Biochemist: The target is a BLUF domain-containing protein from Sphingomonas, with this sequence: MIGAGRGTLHQIIFSSRAARCLSSDDIWLLCDRSWQRNAAEQVTGLFLCDGARFLCALEGERKVVENTFARIMSDGRHFGVDILSRRDVRHREFDRSPMSCLLFQDHAGVANVLDSVKSSVANLTDIKSRAYFIGFAKFLR

The starting minibinder, 74 residues long, is: PEEEVEKALREIAKKYGARFEKIGDIYVISIPDDRKLNQELFRDVMKVAPNGIKLLSRRDGLFIIRIKLSPSDL

How does it sit on the target?

Structural biologist: The predictions give it no dependable placement. All the structures and binding effects here are computed estimates, untested by experiment. Each variant is compared with the parent sequence, the best design up to that point.

Biochemist: What happens with F42Y, G52A and K54L together?

Structural biologist: The combination is computed to be strongly favorable and becomes the parent sequence. A defined pose appears. Tyr42, in the binder's second helix, rests against the target's Ser24 and Trp28 and hydrogen-bonds to the Ser24 backbone. Leu54, in the third strand, pairs backbone to backbone with target Leu103, while loop residue Ala52 grazes Leu103 and Phe104. This variant alone cannot apportion the credit.

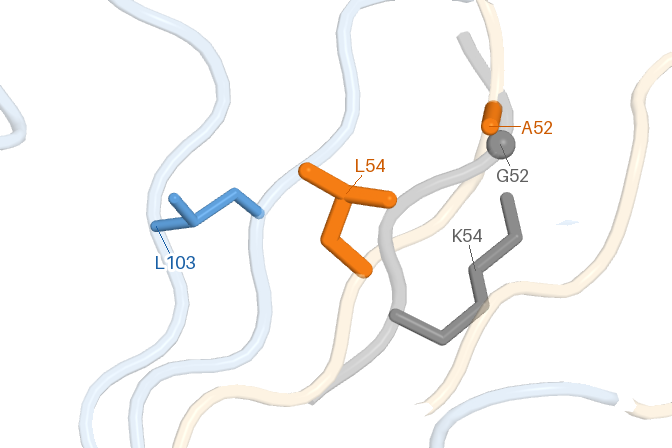
K54L and G52A near target Leu103, with the old binder overlaid on the new pose, old side chains gray, new ones orange and target residues blue. The close-ups each come from a single predicted structure, whose polar contacts are dashed; only those that persist from model to model count as bonds in the text.

Biochemist: What about S70A, in a loop?

Structural biologist: It is computed to be unfavorable. Ser70 has no persistent target contact, whereas Ala70 lies against the target's Trp35. The binder sits differently, though, so that contact belongs to another arrangement and is no simple addition.

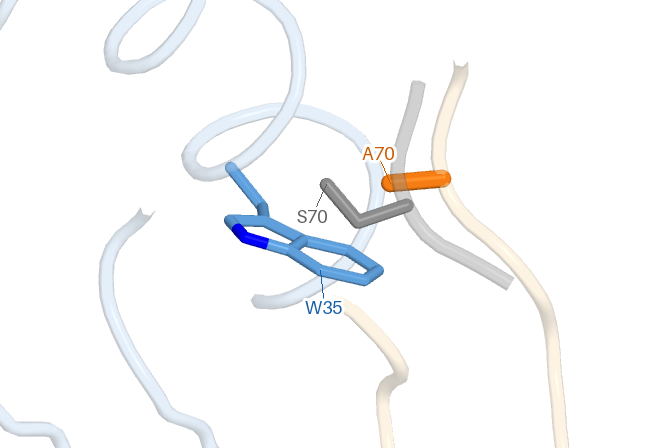
S70A with target Trp35, the old binder overlaid on the new pose.

Biochemist: And Q39R, in the second helix?

Structural biologist: That is computed to be highly favorable, and it is carried forward. Glutamine and arginine both lean on target Trp28, but elsewhere the binder's Arg59 and Lys68 gain salt bridges to target Asp95 and Asp115, respectively. Arg59 also escapes the like charge of target Arg96. Arginine suits an aromatic ring and may seat the whole binder better.

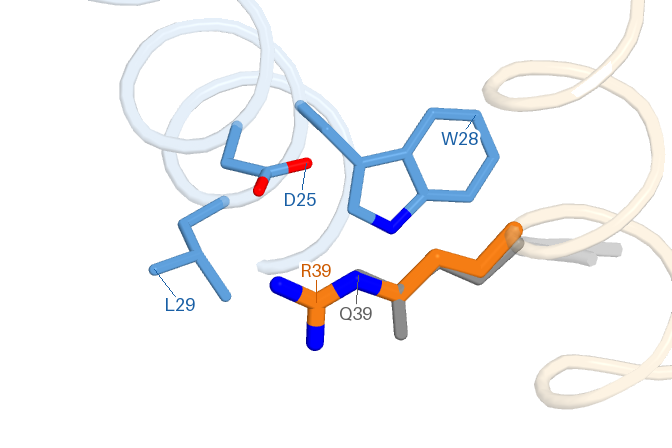
Q39R with target Asp25, Trp28 and Leu29.

Biochemist: How do A52D, I53K and R58E fare together?

Structural biologist: They are computed to be very unfavorable, leaving no reliable pose. In the parent sequence, Ala52 skims the target and third-strand Ile53 nestles against its Phe104, Asn112 and Val113. Farther along that strand, Arg58 lies on target Trp35 and hydrogen-bonds through its backbone to Ser97. Putting charges beside nonpolar surface or reversing the charge at 58 could each be costly.

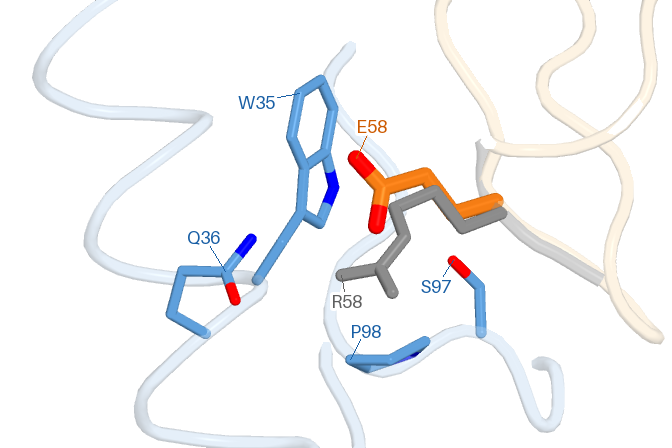
R58E with target Trp35, Gln36, Ser97 and Pro98, the variant overlaid on the earlier pose.

Biochemist: What does Y42F do?

Structural biologist: Restoring phenylalanine is computed to be markedly unfavorable. The ring still meets target Ser24 and Trp28, and adds Leu103, but the hydrogen bond to the Ser24 backbone goes. The pose shifts and binder Lys68 loses its salt bridge. Tyrosine's hydroxyl probably helps hold the helix in position.

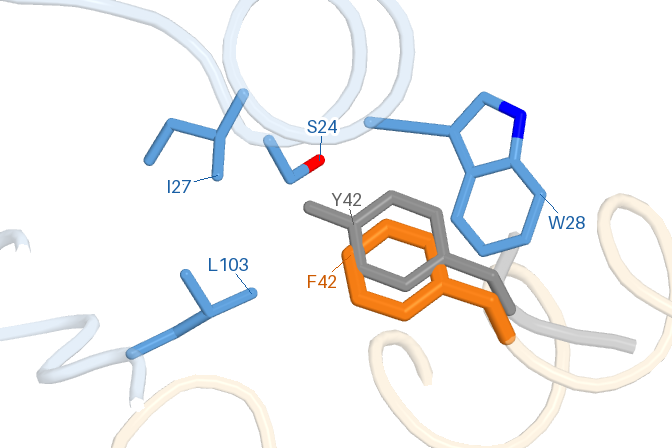
Y42F with target Ser24, Ile27, Trp28 and Leu103.

Biochemist: And R58K, which keeps the charge?

Structural biologist: It is computed to be strongly unfavorable. Lysine still touches target Trp35, but the backbone bond to Ser97 disappears. Binder Leu55 leaves target Ser100, Arg59 and Lys68 lose their salt bridges, and Arg59 approaches target Arg96. Charge alone seems insufficient, and arginine's flat guanidinium group may matter.

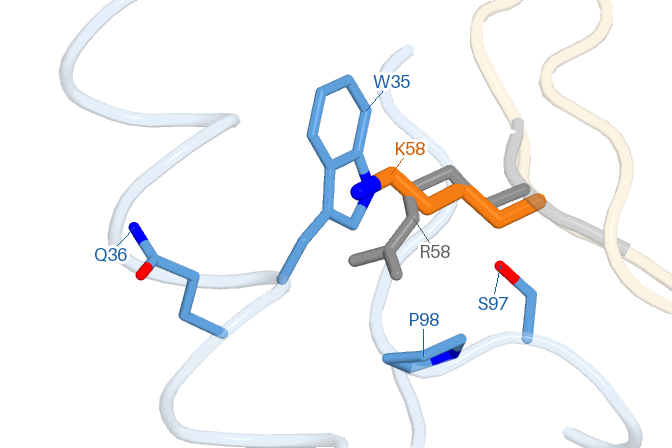
R58K with target Trp35, Gln36, Ser97 and Pro98.

Biochemist: What about S72K, near the binder's C-terminus?

Structural biologist: The computed effect is neutral, so the parent sequence stays. The serine has no lasting contact, while lysine forms a salt bridge with target Asp106 and touches His107. Binder Arg58 also gains a hydrogen bond to the target's Trp35 backbone. Charge pairs on flexible loops may contribute little because water competes for them.

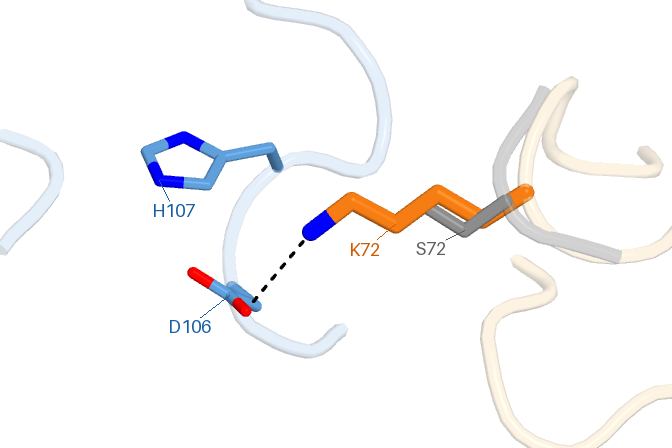
S72K with target Asp106 and His107.

Biochemist: How does L54M compare?

Structural biologist: Methionine is computed to be very unfavorable. It keeps leucine's backbone pairing with target Leu103, yet the pose shifts. The contacts do not explain the penalty.

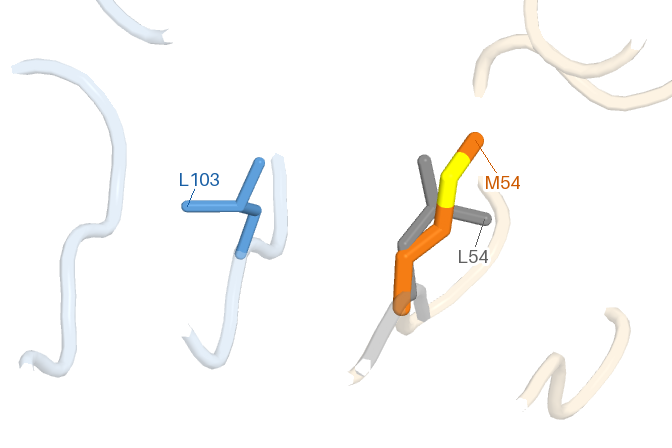
L54M with target Leu103.

Biochemist: And its neighbor, L55W?

Structural biologist: That edit is computed to be unfavorable. Leucine fits against the target's Ser100 and Leu102. Tryptophan retains Leu102, reaches Ser116 and hydrogen-bonds to Ser120, but gives up Ser100. Its bulk may fit less comfortably beside the paired strands.

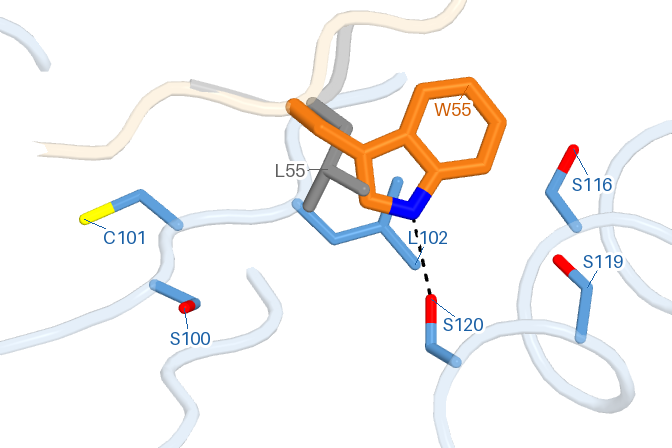
L55W with target residues including Ser100, Leu102, Ser116 and Ser120.

Biochemist: What comes of R59Y, at the end of that strand?

Structural biologist: It is computed to make little difference and is not kept. Arginine's salt bridge with target Asp95 gives way to tyrosine lying against Arg96. One interaction may compensate for the other, so this salt bridge looks replaceable.

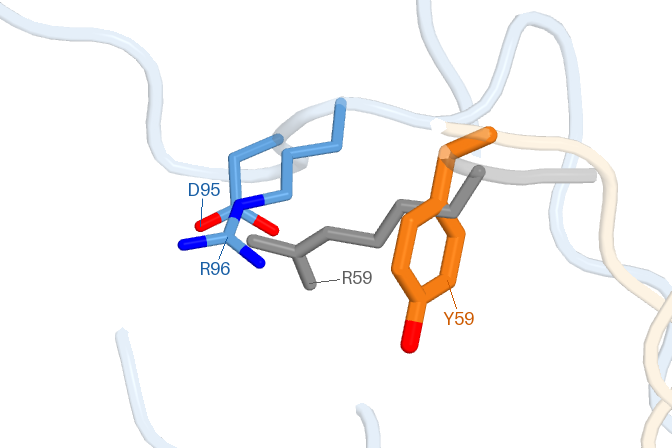
R59Y with target Asp95 and Arg96.

Biochemist: What about Y42G?

Structural biologist: Glycine is computed to be highly unfavorable. Tyrosine's hydrogen bond and packing at target Ser24 and Trp28 vanish, and the binder adopts another pose, with Gly42 just brushing Asn112. Together with the phenylalanine result, this suggests the whole tyrosine side chain acts as an anchor.

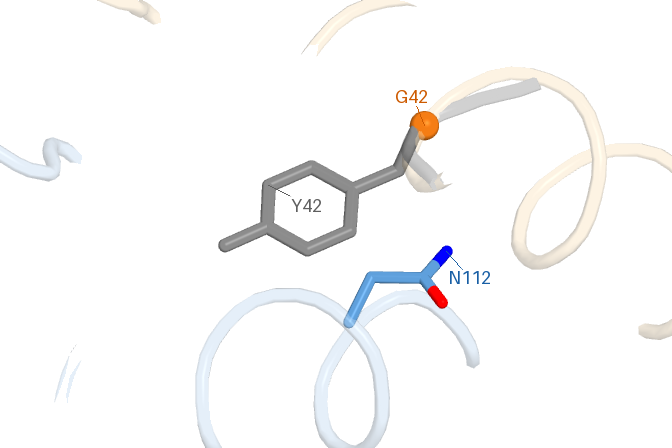
Y42G with target Asn112, the old binder overlaid on the new pose.

Biochemist: And R35M, in the same helix?

Structural biologist: It is computed to be unfavorable. Binder Arg35 makes a salt bridge with target Asp32 and rests on Gln36, whereas methionine only grazes those residues and Trp28. A long but uncharged side chain is presumably a poorer partner for this acidic spot.

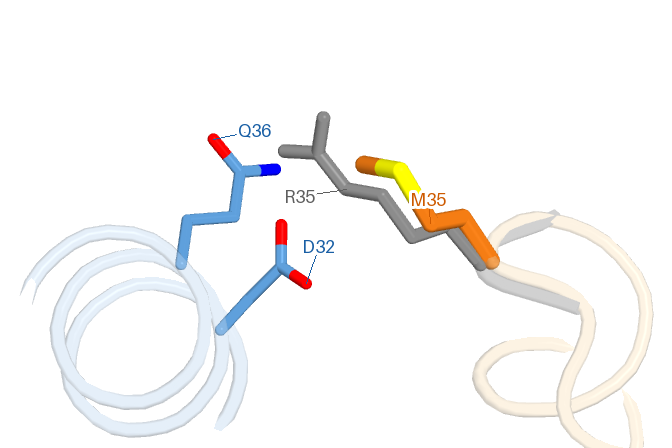
R35M with target Asp32 and Gln36.

Biochemist: How does R58S fare?

Structural biologist: The change is computed to be strongly unfavorable. The contacts with target Trp35 and Ser97 are gone, and Ser58 ends up against Ala108 in a different pose. Serine is probably too small to take over arginine's hold on the tryptophan.

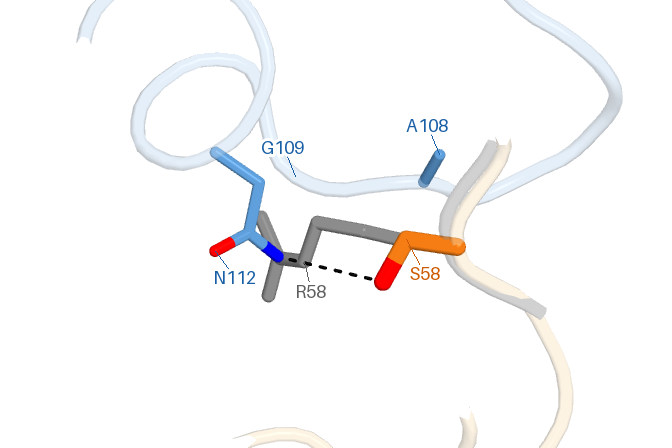
R58S with target Ala108, Gly109 and Asn112, the old binder overlaid on the new pose.

Biochemist: What does N51R do, in the loop before the third strand?

Structural biologist: Its computed effect is essentially neutral, and it is left out. Asparagine makes no consistent contact, while arginine reaches target His107, and binder Arg58 again picks up a bond to the target's Trp35 backbone. As with S72K, reaching this target loop brings no clear benefit.

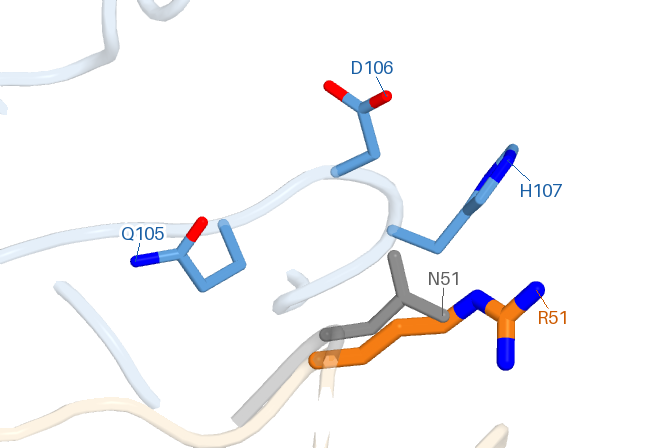
N51R with target Gln105, Asp106 and His107.

Biochemist: And R39N?

Structural biologist: That is computed to be very unfavorable. Position 39 leaves target Trp28 as the binder moves to another pose. Asparagine touches Val110, Ala111 and Asn112 there, hydrogen-bonding to Ala111 and Asn112, but these contacts evidently do not compensate. Since glutamine also does worse than arginine, both reach and charge may count.

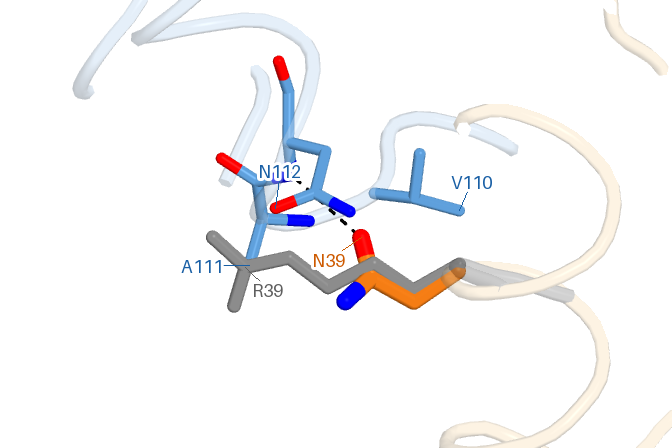
R39N with target Val110, Ala111 and Asn112, the old binder overlaid on the new pose.

Biochemist: What about S57Q, in the third strand?

Structural biologist: It is computed to be favorable and joins the parent sequence. Serine only skims the target's Ser97, Met99 and Ser100, whereas glutamine settles against both serines and hydrogen-bonds to Ser100. The longer polar side chain seems to bridge a gap, enough to outweigh binder Arg59 coming near target Arg96 again.

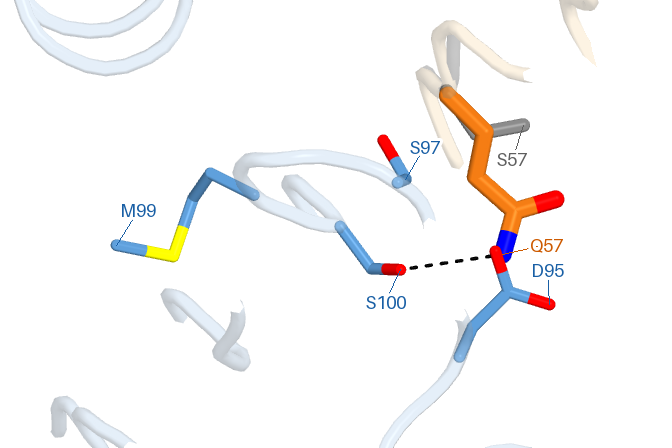
S57Q with target Asp95, Ser97, Met99 and Ser100.

Biochemist: How does I53V compare?

Structural biologist: Valine is computed to be about equivalent, so isoleucine stays. Both contact target Asn112 and Val113, but valine exchanges Phe104 and Ala108 for Leu102, and binder Leu69 gains a backbone hydrogen bond to Asn112. Either branched hydrophobic residue appears to suit this largely nonpolar patch.

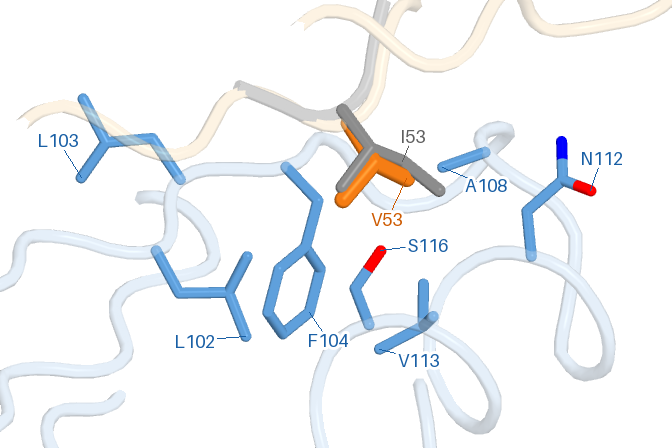
I53V with target residues including Leu102, Phe104, Ala108, Asn112 and Val113.

Biochemist: And R58N?

Structural biologist: Asparagine is computed to be severely unfavorable. The arrangement with arginine on target Trp35 and its backbone bonded to Ser97 gives way to no trustworthy pose. Like lysine and serine, asparagine lacks the guanidinium group, which supports a specific need for arginine.

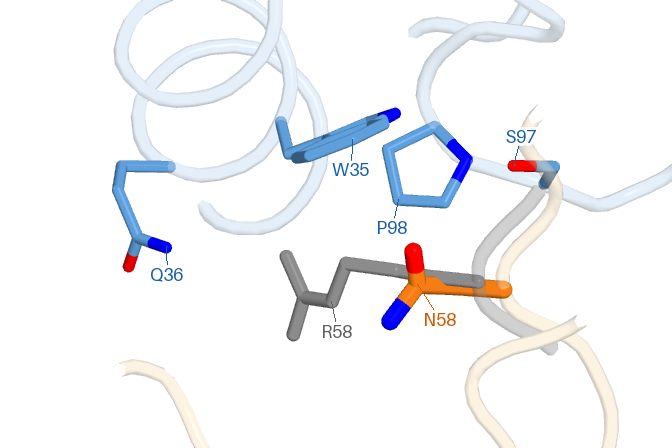
R58N with target Trp35, Gln36, Ser97 and Pro98, the variant overlaid on the earlier pose.

Biochemist: What happens with L54K?

Structural biologist: Returning to lysine is computed to be neutral, and leucine is retained. The backbone pairing with target Leu103 persists, binder Tyr42 gains contact with Leu103, and Gln57 hydrogen-bonds to target Asp95. So leucine is dispensable in this background, though why lysine is tolerated and methionine is not remains unclear.

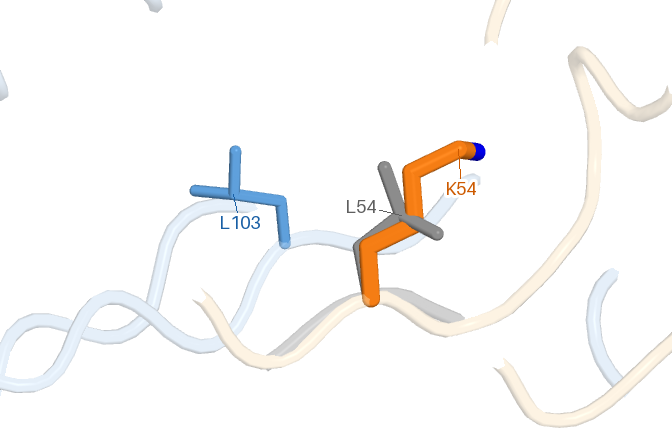
L54K with target Leu103.

Biochemist: Which design comes out best overall?

Structural biologist: The one carrying Q39R, F42Y, G52A, K54L and S57Q. It has a confidently modeled interface and is computed to be far more favorable than the start. Its sequence is: PEEEVEKALREIAKKYGARFEKIGDIYVISIPDDRKLNRELYRDVMKVAPNAILLLQRRDGLFIIRIKLSPSDL

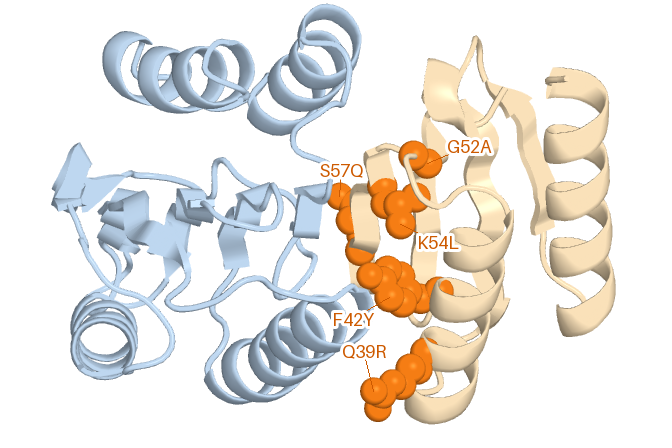
The final complex, with the target pale blue, the binder pale orange and side chains that differ from the start as orange spheres.

Biochemist: What does this target want from a binder?

Structural biologist: The predictions favor a strand paired with the target's own, beside a helix covering its Trp28. Binder positions 54 and 56 bond backbone to backbone with target Leu103 and Cys101. Around that pairing, the preferred side chains are isoleucine or valine at 53, leucine at 55, glutamine at 57 and especially arginine at 58, against target Trp35. Binder Leu56 and Phe63 contact both target tryptophans, although neither position is varied here.

On the helix, the predictions favor tyrosine at 42 for its ring and hydroxyl, arginine at 39 against target Trp28, and arginine at 35 opposite target Asp32. Further salt bridges, not tested directly, link binder Arg43, Asp60 and Lys68 to target Asp25, Arg96 and Asp115, respectively.

They argue against replacing Tyr42 or Arg58 even with close relatives, shortening residue 39, removing the charge at 35, and using methionine at 54, tryptophan at 55 or alanine at 70. Extra contacts from loop positions 51 and 72 offer little predicted gain, so preserving the central helix and strand contacts comes first.